The target was methylated-DNA--[protein]-cysteine S-methyltransferase from Leucobacter, possibly a single domain of it. Enzymes of this family repair alkylated guanine in DNA. The site lay mostly on loops, including the C-terminal tail, and the binder was a 72-residue miniprotein.

Target sequence: MNAAPLSWAVVDVVGHPFHAIWTPEDGAIRAGGFATEGDPGATSLMTRLEALDPELASRGLAASATAEGAVPDALRAYAAGDITAIDVLPVAQPETPFRGDVWRALREVPGGAAVTYTELAALAGRPSAVRAAASGCANNLVALVVPCHRIVRTDGGLGGFLFGTEIKEALLRHEGVLL

Starting binder: MSIEEQVLERLREAPRFRDRPIVILRVRDEDGRVEYVTVFEHRDGTLVAPLPGRRMHLVYDPRTGRVRRVRR

A model of the two together, with the target as the first chain:
């Protein structure tokens, strides 16, 4: 039995192309990430998905991007200033118990807010597991929609972001946290 | 202008924060390098801004305009 290809879209967010990949049968975002100078087509996104879920990735991408519908419409609304628009999008990514708790906790951090890595660990149910919470952020396959950009350091640094500090800074400014 | 002065100027201009919100200010050090200052709002409405490269933070009360410097 052959499953349909994965749906995808590219939406400009904060001046950078954001790529989203989802399963058409349930609308769940399976991967999301920005194009960068080092990866202008965001091709690493499918590479990362293949490493984590090769059966899903073997479905390949649809021949054409999805221009309209729940996912691209929500992303465009977010880009236009409705920073809650993407909160309703379902997400599915391979998880271990604590890492899944970290990603669920991330989705509880609303746009316009930020928390520290220490606060994230507590929100995820293991207040002493700060490095594991940071690892959960680093391994997040669904950037933006699982908002790992909202986690920052108290010592003045923004912390890591897979797509670089320029895009993290732009997202935080878009959401009103960075002034 | 110093990092401290940049932070104070922004805190005096900044919109109101919610309970324990975090706001990030982008400032420049003496060499022109970008630094970030994370500002925390305490429940009593005071703002706490750890200063990069110094073992102290500013405590600013937006109701009174008072500034305290607290060493760590």
């Amino acid at each position: 039995m052959n499953a349909a290809p994965l749906s995808w879209a590219v939406v400009d967010v904060v001046g950078h192309p954001f790529h989203a990949i989802w399963t058409p049968e349930d609308g769940a975002i399976r991967a999301g990430g920005f194009a960068t100078e080092g990866d202008p087509g965001a091709t690493s996104l499918m590479t990362r998905l293949e490493a984590l879920d090769p059966e899903l990735a073997s479905r390949g991408l649809a021949a054409s991007a999805t221009a309209e519908g729940a996912v691209p419409d929500a992303l465009r609304a977010y880009a236009a200033g409705d920073i809650t628009a993407i909160d309703v999008l379902p997400v599915a990514q391979p998880e271990t118990p604590f890492r899944g708790d970290v990603w669920r906790a991330l989705r509880e951090v609303p746009g316009g807010a930020a928390v520290t890595y220490t606060e994230l660990a507590a929100l995820a149910g293991r207040p002493s597991a700060v490095r594991a919470a940071a690892s959960g952020c680093a391994n997040n396959l669904v950037a933006l929609v699982v908002p790992c950009h909202r986690i920052v350091r108290t010592d003045g640094g923004l912390g890591g972001f897979l797509f670089g500090t320029e895009i993290k800074e732009a997202l935080l400014r878009h959401e009103g946290v960075l002034l | 202008m110093s990092i401290e002065e940049q932070v104070l100027e922004r805190l005096r201009e900044a919109p109101r924060f919610r309970d324990r919100p975090i706001v990030i200010l982008r400032v420049r050090d003496e060499d022109g390098r970008v630094e970030y200052v994370t500002v925390f709002e305490h429940r009593d409405g005071t703002l706490v801004a750890p200063l990069p490269g110094r073992r102290m933070h500013l405590v600013y009360d937006p109701r009174t305009g008072r500034v305290r410097r607290v060493r760590r």

All structures and outcomes here were computed, so they are predictions of binding rather than measurements.

In the starting model, the binder's first strand ran along the target's tail. Binder Ile24 made backbone hydrogen bonds with target Val177 and Leu179 and packed against Val152, Leu158, Val177 and Leu178. From the second strand, binder Tyr36 reached target Leu158, Glu169 and Leu178. All substitutions below were in the binder, each set made on the working design, the best up to that point.

## Variant 1

The predicted effect of p.Arg26Tyr + p.Thr38Pro + p.Phe40Tyr was weaker binding. Binder Arg26 had formed a salt bridge with target Glu169, despite the like charge of target Arg173 nearby, and binder Phe40 had rested on target Thr116 and Thr154. The variant had no reliable pose. Losing the salt bridge could have hurt, as could proline, which lacks a backbone NH, in the second strand.

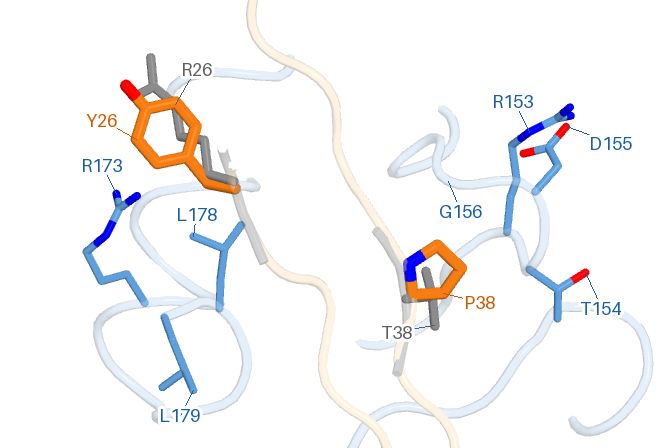
The p.Arg26Tyr + p.Thr38Pro substitutions on the earlier pose near target Arg153, Thr154 and Arg173, with old side chains gray, new ones orange and target residues blue. Only one of the repeated predictions is pictured each time, with dashes for its possible hydrogen bonds; the text counts only contacts that most of the models share.

## Variant 2

The substitutions p.Pro15Arg + p.Arg43Pro + p.His57Asp left the binder's predicted hold looser than the working design's. None of these positions had touched the target consistently, so contacts did not explain why the variant could not be placed with confidence. Moving prolines into and out of loops may have disturbed the fold.

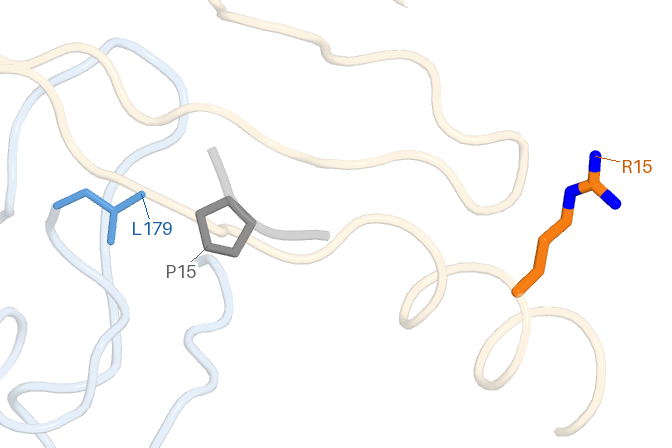
The p.Pro15Arg substitution on the earlier pose, with target Leu179.

## Variant 3

With p.Arg20Glu + p.Tyr36Thr + p.Val37Asp, predicted affinity slipped. Binder Tyr36 had hydrogen-bonded to target Glu169 while packing against Leu158 and Leu178, and threonine was probably too short to do both. Binder Arg20 had lacked a steady contact, and Val37, now a charged residue poorly suited to strands, had only grazed target Gly156. No dependable pose emerged.

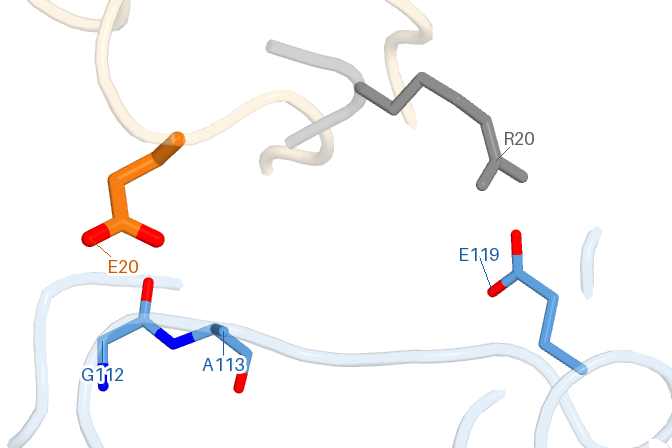
The p.Arg20Glu substitution on the earlier pose, with target Gly112, Ala113 and Glu119.

## Variant 4

Between the working design and p.Val23Ala + p.Leu25Phe, the better predicted binder was the working design. Both original side chains had packed against the target's terminal Leu179, and the variant's placement was uncertain. Alanine offered less surface and strand propensity, while phenylalanine added rigid bulk; either might have spoiled the fit.

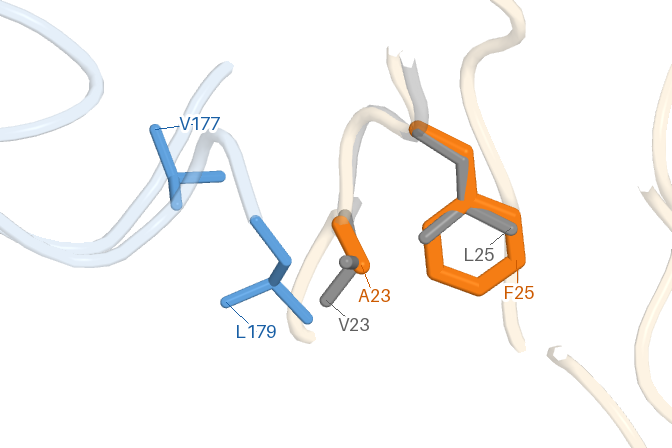
The p.Val23Ala + p.Leu25Phe substitutions beside target Val177 and Leu179.

## Variant 5

The computed verdict on p.Val37Ile + p.Pro50Leu was reduced binding. Binder Val37 and Pro50 had only brushed target Gly156 and Thr154, respectively. Such faint contacts said little about why the pose became unreliable, though proline may have been shaping the third strand.

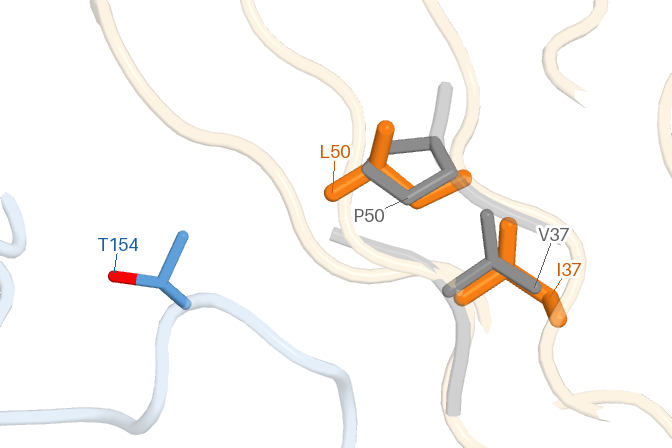
The p.Val37Ile + p.Pro50Leu substitutions, with target Thr154.

## Variant 6

With p.Ile24Leu + p.Tyr36Gln, modelled engagement with the target faded. Both original residues had packed against target Leu158 and Leu178, and no trustworthy pose remained. Leucine gave up the beta branching that favors a strand. Glutamine could still hydrogen-bond in principle, but had no ring to cover those leucines.

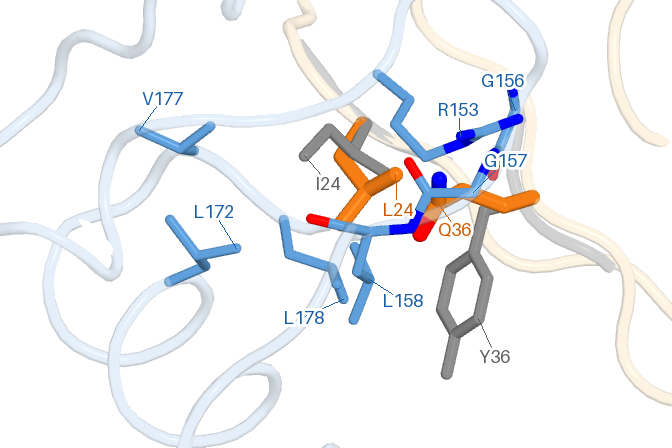
The p.Ile24Leu + p.Tyr36Gln substitutions on the earlier pose, with target Leu158, Val177 and Leu178.

## Variant 7

The substitutions p.Arg10Gln + p.Arg20Ile + p.Val37Leu were predicted to give weaker binding. Binder Arg10, in the first helix, had barely reached target Leu179, and the other two positions had contributed little or no contact. The variant did not settle convincingly on the target, which the old contacts left unexplained.

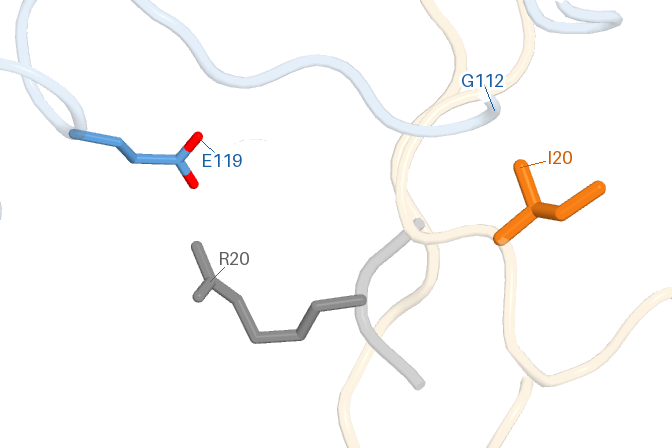
The p.Arg20Ile substitution on the earlier pose, with target Gly112 and Glu119.

## Variant 8

The pair p.Arg10Tyr + p.Arg20Asp loosened the modelled hold relative to the working design, and the pose was again doubtful. Neither arginine had made a firm contact. Exchanging them made the binder more negative, which perhaps suited a site bearing several acidic residues poorly.

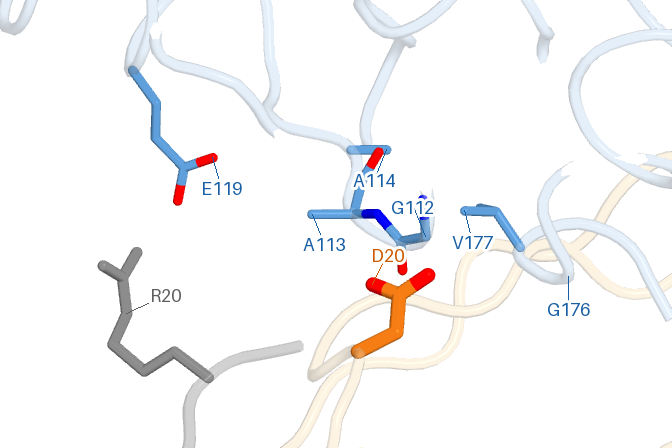
The p.Arg20Asp substitution on the earlier pose, with target Ala114, Glu119 and Gly176.

## Variant 9

When p.Tyr36Phe + p.Thr38Ile were introduced, computed affinity slipped. Phenylalanine kept the ring but lacked the hydroxyl to hydrogen-bond with target Glu169. Isoleucine removed another hydroxyl where binder Thr38 had skimmed target Arg153 and Gly156. With no credible pose, I could not tell which loss mattered more.

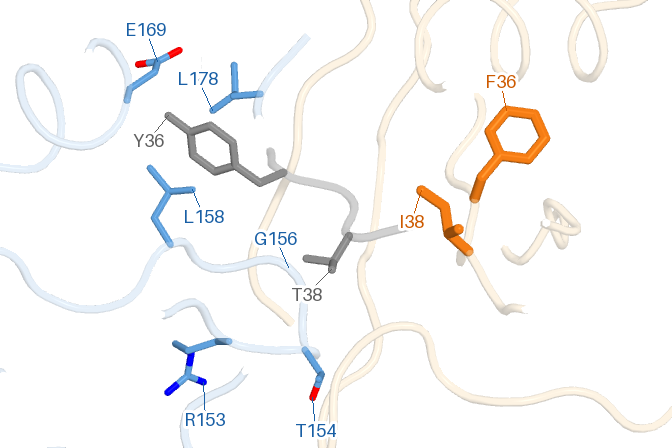
The p.Tyr36Phe + p.Thr38Ile substitutions on the earlier pose, with target Arg153, Leu158 and Glu169.

## Variant 10

Comparing p.Arg10Tyr + p.Leu25Gln + p.Phe40Val with the working design, the prediction favored the working design. Glutamine put a polar group where binder Leu25 had met target Leu179, and valine shortened the side chain that had reached target Thr116 and Thr154. Either could have contributed, alongside the change at position 10, but the variant had no firm placement to inspect.

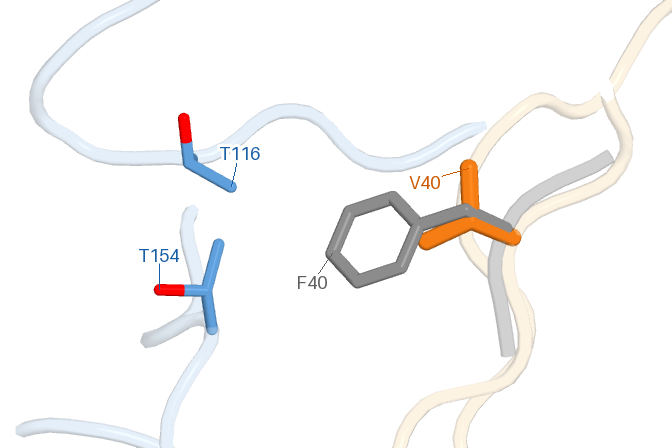
The p.Phe40Val substitution on the earlier pose, with target Thr116 and Thr154.

## Variant 11

The computed verdict on p.Ile24Val + p.Gly53Arg + p.Asp61Asn was greatly improved binding, and this became the working design. Binder Val24 kept the backbone hydrogen bonds to target Val177 and Leu179 and the packing on Val152 and Leu178, but no longer packed against Leu158 or Val177. Binder Arg53 lay against target Gly156, where glycine had made no steady contact, while Asn61 stayed off the interface.

Unchanged residues gained too. Binder Arg26 formed a backbone hydrogen bond with target Leu179, binder Tyr36 formed one with target Gly156, and binder Glu35 packed on that same glycine. The smaller, still beta-branched valine may have let the strands seat more closely, although no substitution was tested alone.

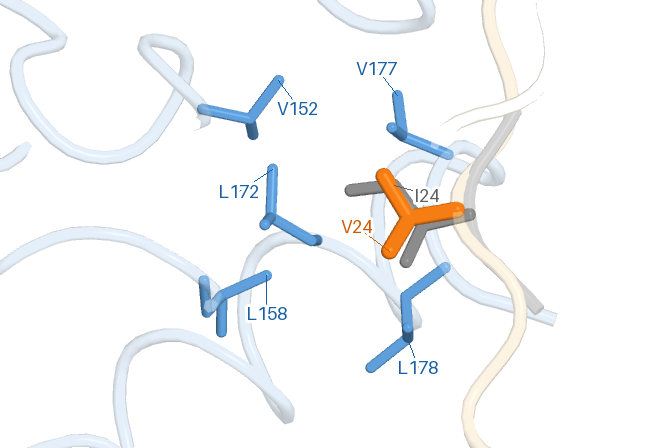
The p.Ile24Val substitution among target Val152, Leu158, Val177 and Leu178.

## Variant 12

With p.Val23Met + p.Pro50His, predicted engagement faded sharply against the new working design. Binder Val23 had packed on target Leu179, and Pro50 had lain at the margin of target Thr154. No reliable pose survived. Like alanine earlier, methionine removed beta branching from the strand that paired with the tail, but the loss of proline was an equally plausible cause.

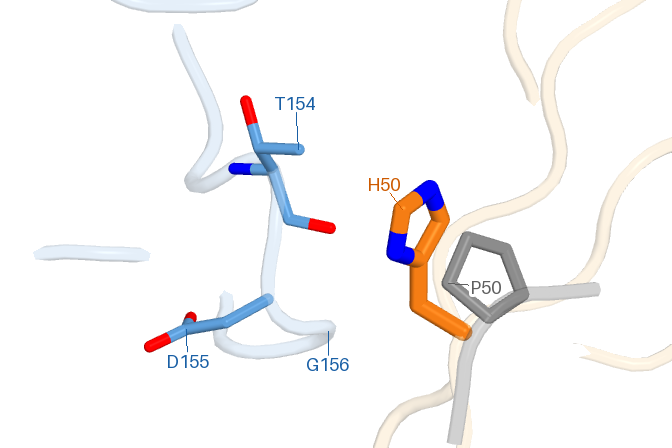
The p.Pro50His substitution near target Thr154, Asp155 and Gly156.

## Variant 13

The predicted effect of p.Phe40Arg + p.Pro52Ala was stronger binding, and both were carried forward. Binder residue 40 traded its packing on target Thr116 and Thr154 for a salt bridge with target Glu119, something neither tyrosine nor valine could have offered. Binder Ala52 packed on target Asp155 as proline had, and neighboring Arg53 gained a hydrogen bond to the backbone of target Gly156. Charge pairing and a relaxed loop could each have helped.

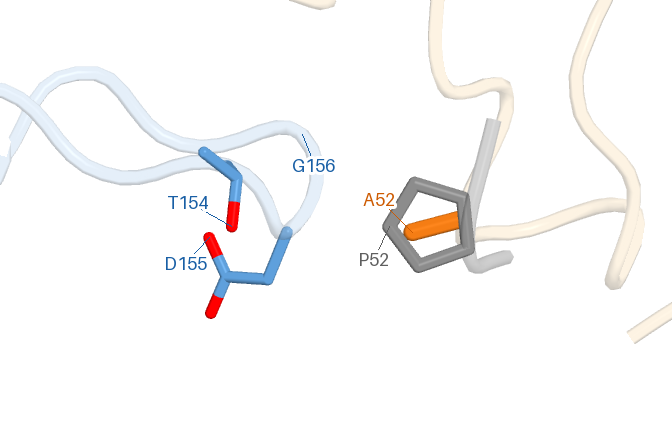
The p.Pro52Ala substitution near target Thr154, Asp155 and Gly156.

## Variant 14

The pair p.Asp19Gly + p.Val23Thr tightened the predicted hold, and this variant became the working design. Binder Thr23 packed against target Leu179 as valine had, retaining the beta-branched shape that alanine and methionine lacked. Position 19 had no steady target contact before or after. The contacts therefore did not explain the gain; glycine may have eased its loop or helped by removing a negative charge.

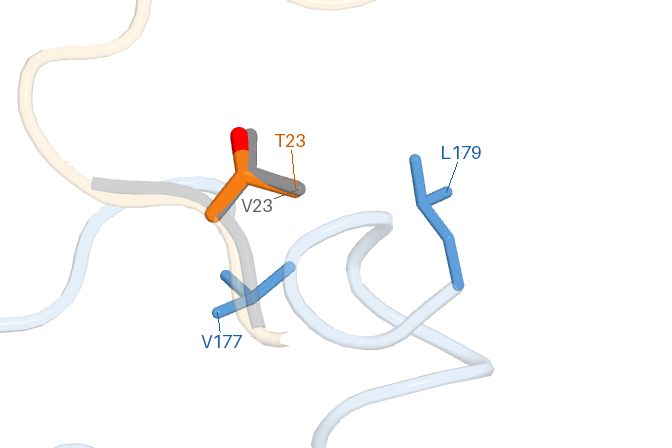
The p.Val23Thr substitution beside target Val177 and Leu179.

## Variant 15

With p.Arg10Ser + p.Ile22Leu, predicted affinity was roughly preserved, and the working design was retained. By now binder Arg10 packed on target Leu179 and hydrogen-bonded to its backbone; serine did neither. Binder Leu22 kept the contact with target Ala114 but exchanged Val115 for Val152. Binder Thr38 also lost its hydrogen bond to the backbone of target Arg153 and its packing on Thr154. Either these contacts were dispensable or the leucine compensated.

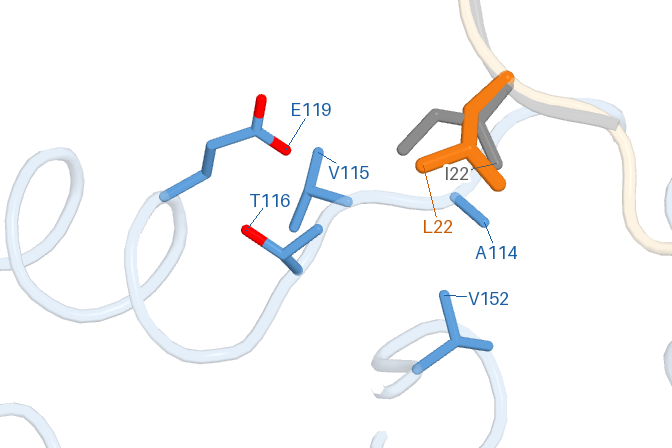
The p.Ile22Leu substitution near target Ala114, Val115 and Val152.

## Variant 16

Between the working design and p.Leu25Glu + p.Ala52Gly, the working design was by far the better predicted binder. Glutamate placed a charge beside hydrophobic target Leu179, and glycine removed the side chain that had touched target Asp155, probably loosening that binder loop. The variant had no convincing pose. Every replacement of Leu25 had fared worse, though always alongside other substitutions.

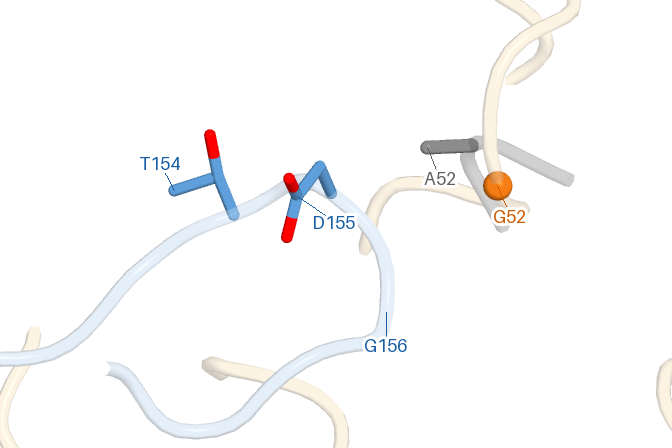
The p.Ala52Gly substitution on the earlier pose, with target Thr154, Asp155 and Gly156.

## Variant 17

The computed verdict on p.Arg10Tyr + p.Tyr36Leu was greatly reduced binding, with no dependable pose. Binder Tyr36 had packed against target Gly157, Leu158, Thr165, Glu169 and Leu178, hydrogen-bonding to Glu169 and pairing its backbone with Gly156. Leucine offered neither ring nor hydroxyl. Since Arg10's contacts with target Leu179 had been lost harmlessly in variant 15, I suspected position 36, although tyrosine at position 10 had also appeared only in poorer variants.

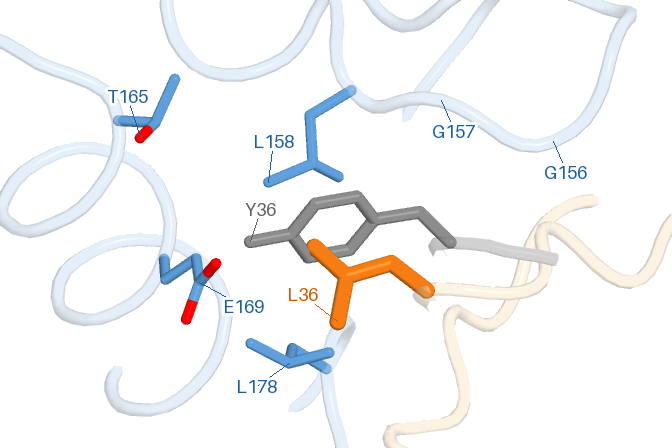
The p.Tyr36Leu substitution among target Gly156, Leu158, Thr165, Glu169 and Leu178.

## The final design

The best design was variant 14, carrying p.Asp19Gly + p.Val23Thr + p.Ile24Val + p.Phe40Arg + p.Pro52Ala + p.Gly53Arg + p.Asp61Asn. It was predicted to bind far better than the starting design, with a confidently modelled interface.

Final binder: MSIEEQVLERLREAPRFRGRPITVLRVRDEDGRVEYVTVREHRDGTLVAPLARRRMHLVYNPRTGRVRRVRR

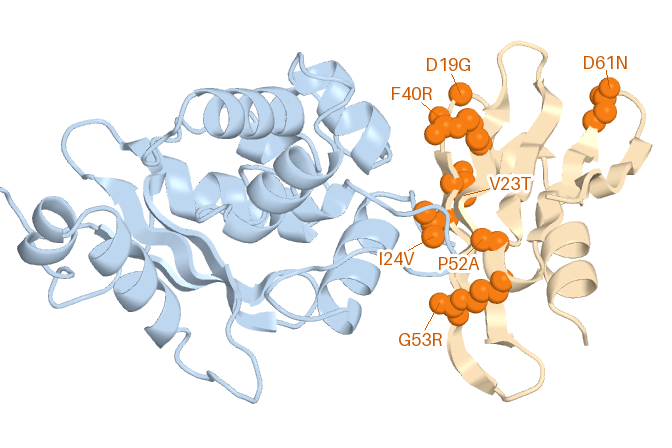
The final complex, with the target pale blue, the binder pale orange and side chains that differ from the start as orange spheres.

## What the target wanted

The predictions favored a binder strand paired with the target's tail, through backbone hydrogen bonds from binder positions 24 and 26 to target Val177 and Leu179. The preferred side chains were compact and beta-branched at 23 and 24, with leucine at 25 against target Leu179. Isoleucine or leucine at 22 seemed acceptable beside target Ala114.

On the second strand, they favored Tyr36, whose ring met target Leu158 and Leu178 and whose hydroxyl suited Glu169. Arginines at binder positions 26 and 40 paired with target Glu169 and Glu119, while binder Ala52 and Arg53 covered target Asp155 and Gly156. Binder Arg10 appeared less essential than its contacts suggested.

The predictions disfavored variants that replaced binder Tyr36, Leu25, Val37 or Pro50, put proline into the second strand, or removed Arg20, which in the final model hydrogen-bonded to the backbone of target Gly176. Because substitutions always came in groups, each of these preferences remained an inference.